Student: The target is a NIPSNAP domain-containing protein from a Gemmatimonadota bacterium.

Target sequence: MMFRIRRYQVVPSKTEAFNDFFLTRLFPVQKRYGARLVGRFQTDDGLQIMAVWVYRSFDHYREVQSLVAEDADSIAAQEYRRQELDPLFTETDESFMTSTVPMALTELSHLEA

Starting binder: RWRFEMPYKSPDGNTLETIIVDFDLPSEESIEKAVAAFRKAIEEVAKDKGGEEAKRYVDNMVGIFEEILNYMKAQAAS

A model of the two together, with the target as the first chain:
Amino acid sequence: MMFRIRRYQVVPSKTEAFNDFFLTRLFPVQKRYGARLVGRFQTDDGLQIMAVWVYRSFDHYREVQSLVAEDADSIAAQEYRRQELDPLFTETDESFMTSTVPMALTELSHLEA
Amino acid sequence: RWRFEMPYKSPDGNTLETIIVDFDLPSEESIEKAVAAFRKAIEEVAKDKGGEEAKRYVDNMVGIFEEILNYMKAQAAS
């Protein structure tokens, strides 16, 4: 398995807007094409957020992102974000980490939420 | 201070629940405490599995959580 780690530094006062956008617009499209959310980390002030996604491999991640990029709901979500919500972030980051845990992605079915 | 949230489908399949773990800045001590709290919570998720299967599942999920916390510790140190 491979983790995709997204880190966000959130504009002050935008945490609620970002969390709502993430849960209602971003997450459903990602899940539709096979991304699985392990969980989210948030600081008490809500200004640092980390989302951890899991994939079978980097190739699986590429396949998912290719499909997401062409999805009509994804395109609409990006337009909504640009028009109604931005600026959401002062900084973002993306990194990938290969898991050493001997577990198949299919064993994580509890992450279907 | 950090909060980790992992949504999961309850063992009966009817309810969405969330594991919540609160912890301080990633350090060896805070990671050990957070991992112990997560193990206790994930054991409840695995309670309807067989004994060996439940243990393997819990150990693997704890291993994943610990890998992520160690990533965060490394990021904070850089």

Tutor: All structures and outcomes here are computed predictions, with nothing measured in a lab.

Student: Good or bad for binding: W2Y with Y57L?

Tutor: Bad, by prediction. On the binder's first strand, W2 lies against target F41, Q42, T43 and Q48, while the smaller tyrosine reaches only T43. In the second helix, L57 touches target H110 but gives up tyrosine's hydrogen bond to it and its contact with M103. Either loss could matter. The starting design remains the parent, on which the next variant is built.

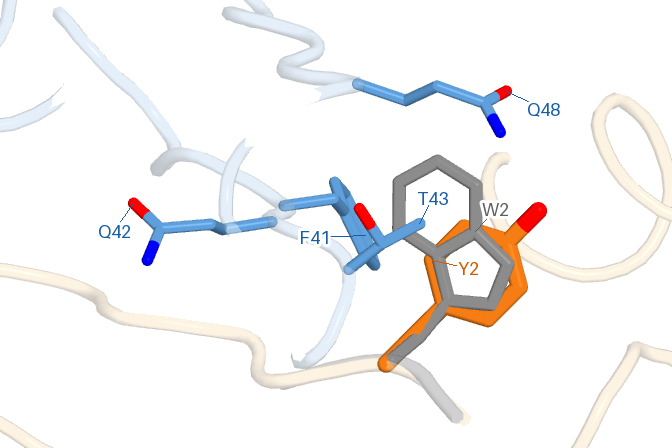
W2Y beside target F41, Q42, T43 and Q48, with the old side chain gray, the new one orange and target residues blue. These views use one predicted model apiece and draw its polar contacts as dashes; only those that persist from model to model count as bonds in the text.

Student: Briefly: F23L plus N60F, and binding?

Tutor: The pair is predicted to impair it. Binder F23 rests on target F41, and leucine loses that contact. In the second helix, F60 adds contacts with target M1 and E107, but its ring cannot make asparagine's hydrogen bond to the P102 backbone. The extra packing apparently fails to cover the losses.

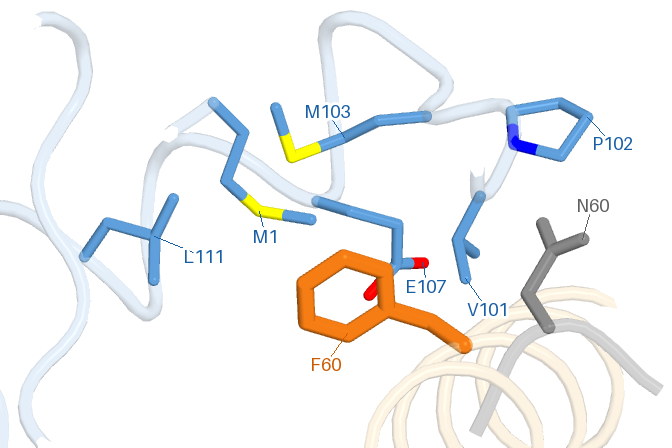
N60F among target M1, V101, P102, M103 and E107.

Student: Is binding diminished in the variant with R56V and N60I?

Tutor: Yes, modelled binding is diminished. Binder R56 forms a salt bridge with target E107, and both R56 and N60 donate hydrogen bonds to the target's P102 backbone. Hydrocarbon side chains can do neither: V56 has no stable contact, and I60 meets only target M103. This patch seems to prefer a polar partner.

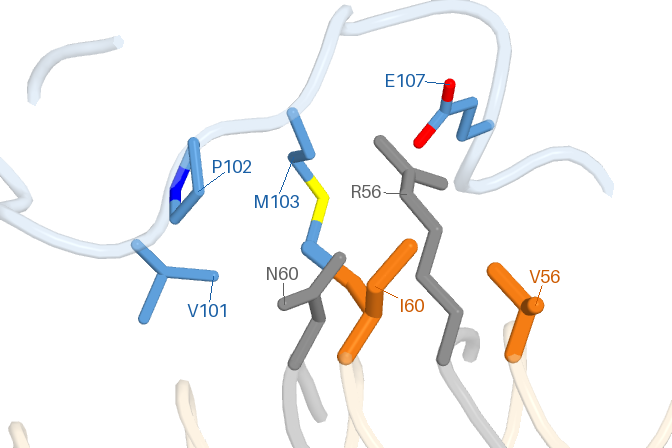
R56V and N60I near target V101, P102, M103 and E107.

Student: Classify the effect of F4E with N60W on binding: increased, decreased or unchanged?

Tutor: Greatly decreased in the prediction, with no reliable placement of the binder, so the new contacts are unknown. In the parent, first-strand F4 covers target G39 and F41. A charge may be costly on that nonpolar surface, and tryptophan may be too bulky at binder position 60, but the effects cannot be separated.

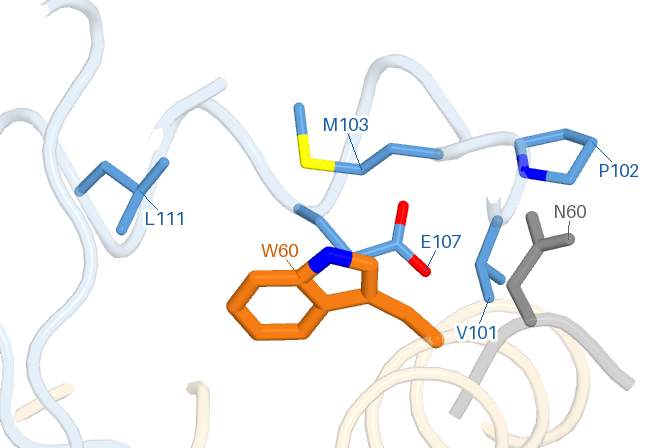
N60W with target V101, P102, M103, E107 and L111.

Student: Judge the variant with R56I, N60Q and E67Y: does binding drop?

Tutor: Yes, predicted binding drops. Binder Q60 keeps the hydrogen bond to target P102, but I56 loses its links to P102 and E107. Farther along the helix, binder E67 hydrogen-bonds to target S99 and T100, whereas tyrosine leans on M97. Giving up polar contacts at two sites is a plausible cause.

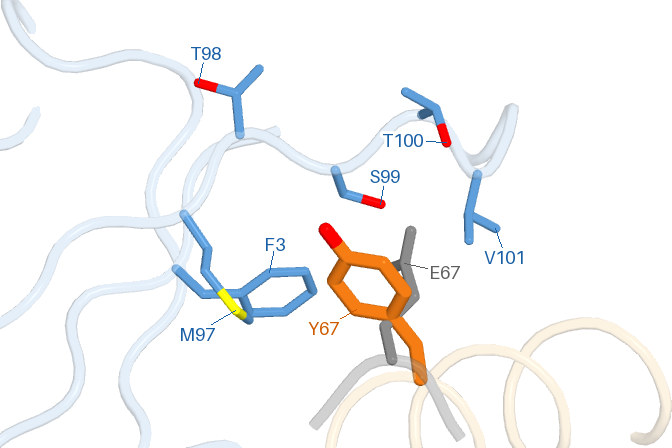
E67Y near target M97, S99 and T100.

Student: I'm worried M6Q with K9R might wreck binding. Should I be?

Tutor: No, they are expected to enhance it. On the first strand, M6 touches only target L111. Glutamine keeps that contact, lies against H110, and hydrogen-bonds to both H110 and the V38 backbone, so its amide seems to make better use of a similar reach. Binder R9 retains the backbone pairing with target H110 and adds contact with A113. Both substitutions pass into the new parent.

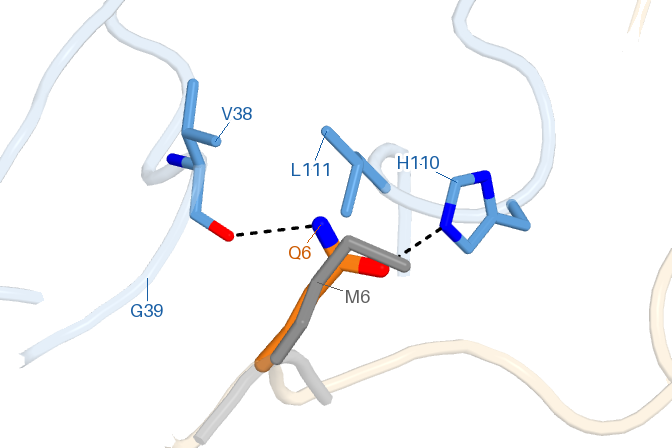
M6Q beside target V38, G39, H110 and L111.

Student: Good or bad for binding: Q6M, R9K and Y71W?

Tutor: Neither, as predicted binding is about the same. The two reversions remove the contacts just gained. In the second helix, W71 keeps tyrosine's packing against target I5, M50, S95 and M97 and reaches R7, but loses the S95 hydrogen bond, while binder Q75 lets go of R7. Tryptophan may be offsetting the reversions, though the parent stays as it is.

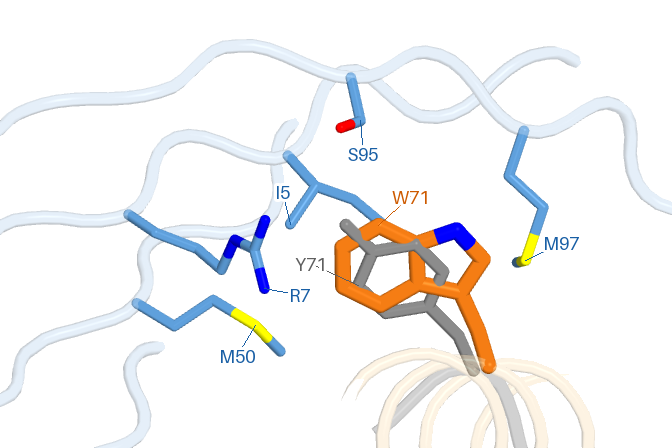
Y71W among target I5, R7, M50, S95 and M97.

Student: Briefly: Q6A plus R9N, and binding?

Tutor: They impair it severely in the model. Binder A6 only grazes target V38 and G39 and cannot supply glutamine's hydrogen bonds. Binder N9 still meets target A113 but loses the backbone pairing with H110. Both changes probably loosen the hold on the target's tail.

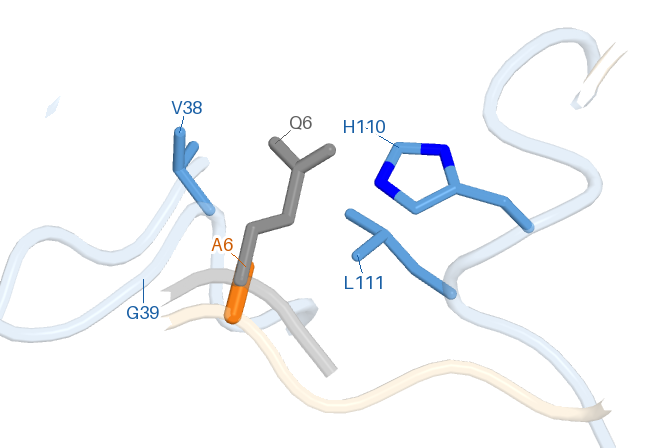
Q6A beside target V38, G39, H110 and L111.

Student: Is binding diminished with N14V, P26A and N60K?

Tutor: No, it is predicted to be enhanced. Binder positions 14 and 26 lie in loops, without lasting target contact before or after. K60 keeps asparagine's contacts with target V101 and M103, lies along P102, hydrogen-bonds to its backbone and takes over the E107 salt bridge from binder R56. A nonpolar stem with a positive tip seems well suited here, although the loop substitutions may contribute. All three join the parent.

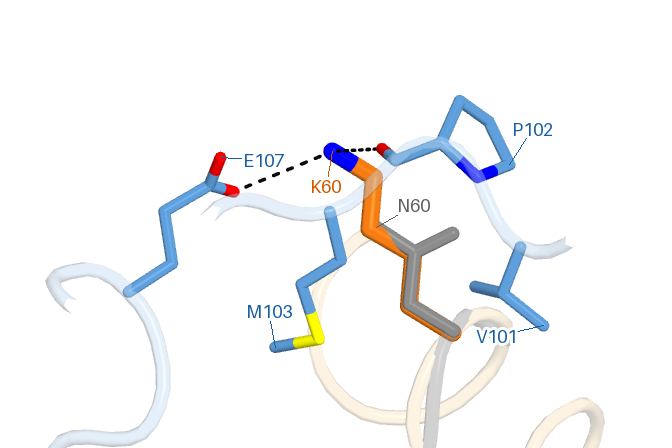
N60K with target V101, P102, M103 and E107.

Student: Classify binding with Y8E, K49Y and G63F: increased, decreased or unchanged?

Tutor: Sharply decreased, by prediction, and no dependable complex emerges. In the parent, first-strand Y8 rests on target H110, loop residue K49 hydrogen-bonds to target S109, and helical G63 just brushes target V101. The substitutions might disturb the two tail contacts or crowd the helix, but that is conjecture.

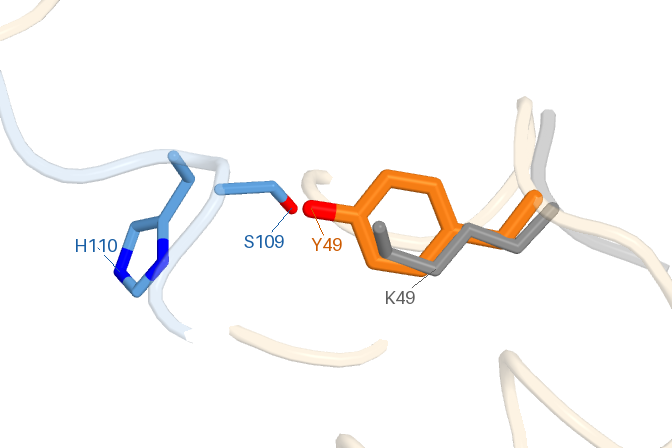
K49Y laid onto the parent's pose, near target S109 and H110.

Student: Judge F4W, L69D and Q75W together: does binding drop?

Tutor: Yes, computed binding drops steeply. Binder W4 keeps contact with target F41 but loses G39. Near the second helix's end, W75 trades a hydrogen bond to target R7 for added contact with M50. Binder L69 only skims target F41, and aspartate makes no stable contact; its charge might instead unsettle the binder's own packing.

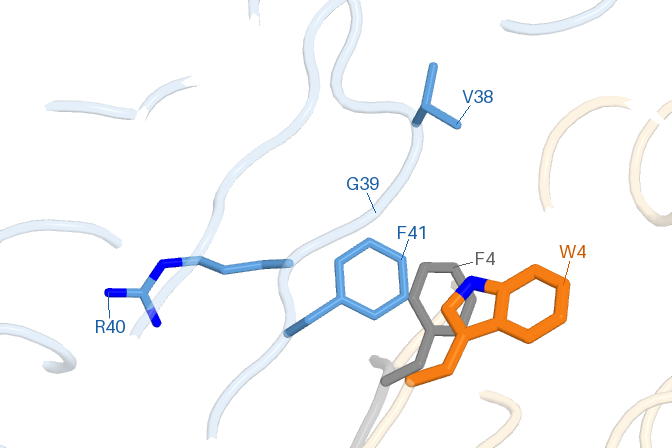
F4W beside target V38, G39, R40 and F41.

Student: Should I worry that Y8R, K49R and I64L might wreck binding?

Tutor: Binding is predicted to worsen, yes. Binder R8 hardly reaches target H110, where tyrosine packs, and binder R9 loses its backbone bond to that histidine. R49 preserves the hydrogen bond to target S109. In the second helix, L64 keeps target F3 and V101 and adds M1 and M103. The losses around H110 may outweigh that broader contact.

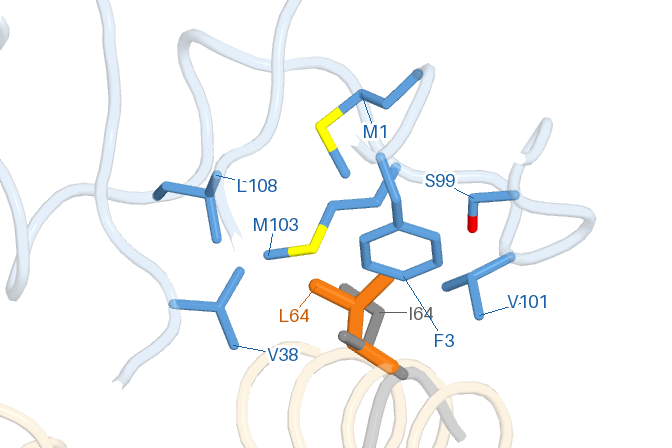
I64L among target M1, F3, V101 and M103.

Student: Good or bad for binding: R1Y with Y71R?

Tutor: Bad, according to the model. Binder position 1 bonds to target D44 through its backbone with either side chain. R71 still hydrogen-bonds to target S95 and touches I5 and M97, but loses M50. That largely nonpolar patch probably suits a ring better than a charge, though Y71R is not tested alone.

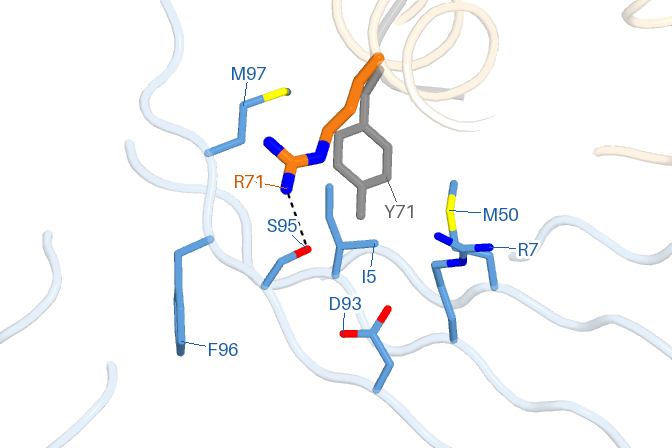
Y71R among target I5, M50, S95 and M97.

Student: Briefly: E5Q, K60M and F65M, and binding?

Tutor: They are predicted to impair it greatly. First-strand Q5 keeps its backbone pairing and adds hydrogen bonds to target R40 and Q42, and helical M65 still touches target F41. M60 preserves lysine's packing but loses the bonds to target P102 and E107, suggesting that the charged tip matters. Binder Q6 also loses target H110 and L111, so the damage may be spread out.

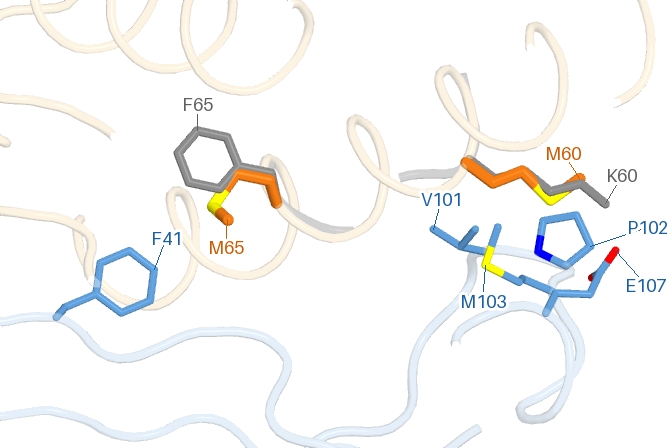
K60M and F65M with target F41, V101, P102, M103 and E107.

Student: Is binding diminished with L16T, F23Y and Y57D?

Tutor: Yes, drastically in the prediction, which gives no trustworthy arrangement of the pair. In the parent, second-strand L16 and F23 touch target E112 and F41, respectively. Binder Y57 nestles against target M103, L108 and H110 and hydrogen-bonds to S109 and H110. A short, charged aspartate is unlikely to fill that role, though the other substitutions may share the blame.

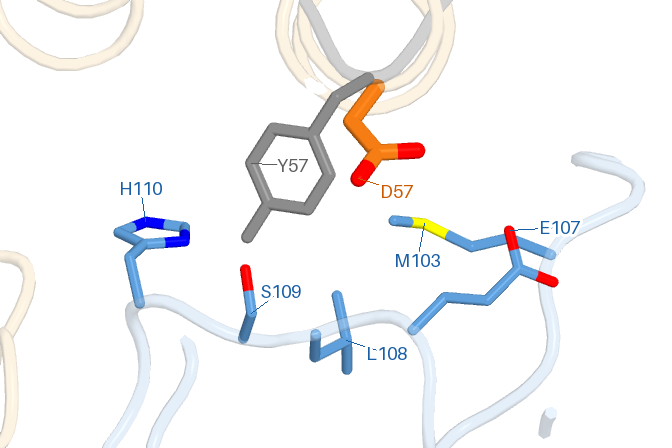
Y57D laid onto the parent's pose, near target M103, L108, S109 and H110.

Student: Classify binding with L16Y, F65W and Q75E: increased, decreased or unchanged?

Tutor: Strongly decreased, as modelled. Binder Y16 leaves target E112 and only grazes K31, while W65 retains little of phenylalanine's contact with target F41. E75 replaces a hydrogen bond to target R7 with a salt bridge, but that does not rescue the variant, perhaps because the larger rings fit poorly.

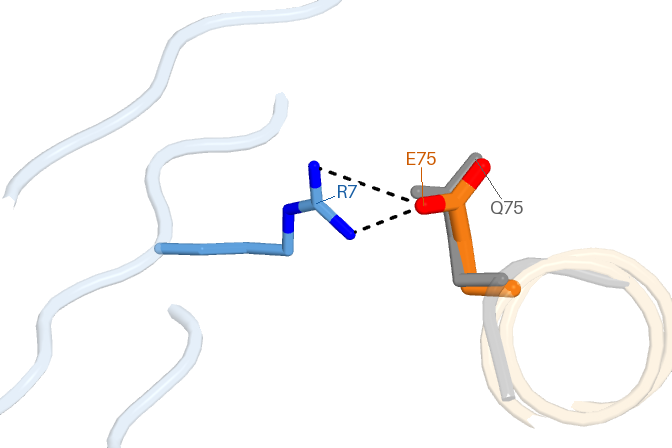
Q75E beside target R7.

Student: Which design is best overall?

Tutor: The one carrying M6Q, R9 from K9R, N14V, P26A and N60K. Its predicted binding is far better than the starting design's, and its interface is modelled with confidence.

Final sequence: RWRFEQPYRSPDGVTLETIIVDFDLASEESIEKAVAAFRKAIEEVAKDKGGEEAKRYVDKMVGIFEEILNYMKAQAAS

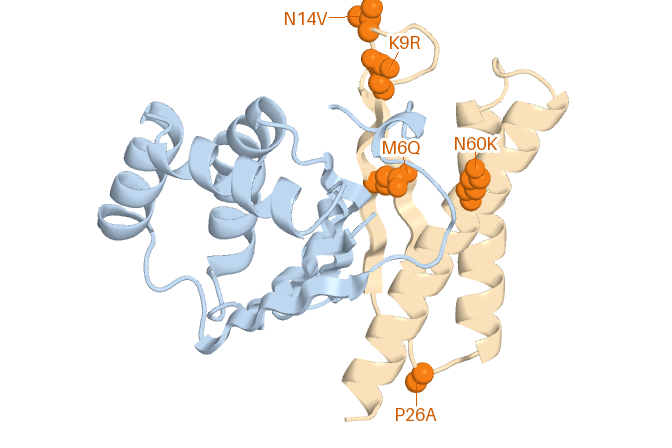
The final complex, with the target pale blue, the binder pale orange and side chains that differ from the start as orange spheres.

Student: So what does this target want from a binder?

Tutor: The predictions favor a first strand whose backbone pairs with target R40, Q42 and H110, together with nonpolar cover for target F41 from binder W2, F4, F23, F65, I68 and M72. Around target H110, they favor a hydrogen-bonding glutamine at binder position 6, tyrosines at 8 and 57, and arginine at 9.

Along the second helix, they favor lysine at 60 to reach target P102 and E107, glutamate at 67 for target S99 and T100, and an aromatic ring at 71 against target I5, M50 and M97.

Because the substitutions come in groups, each preference is an inference. With that caution, the predictions argue against putting charges in place of the binder's packing aromatics, shortening position 6, enlarging F4 or F65, or exchanging the polar groups at 56, 60 and 67 for hydrophobic bulk.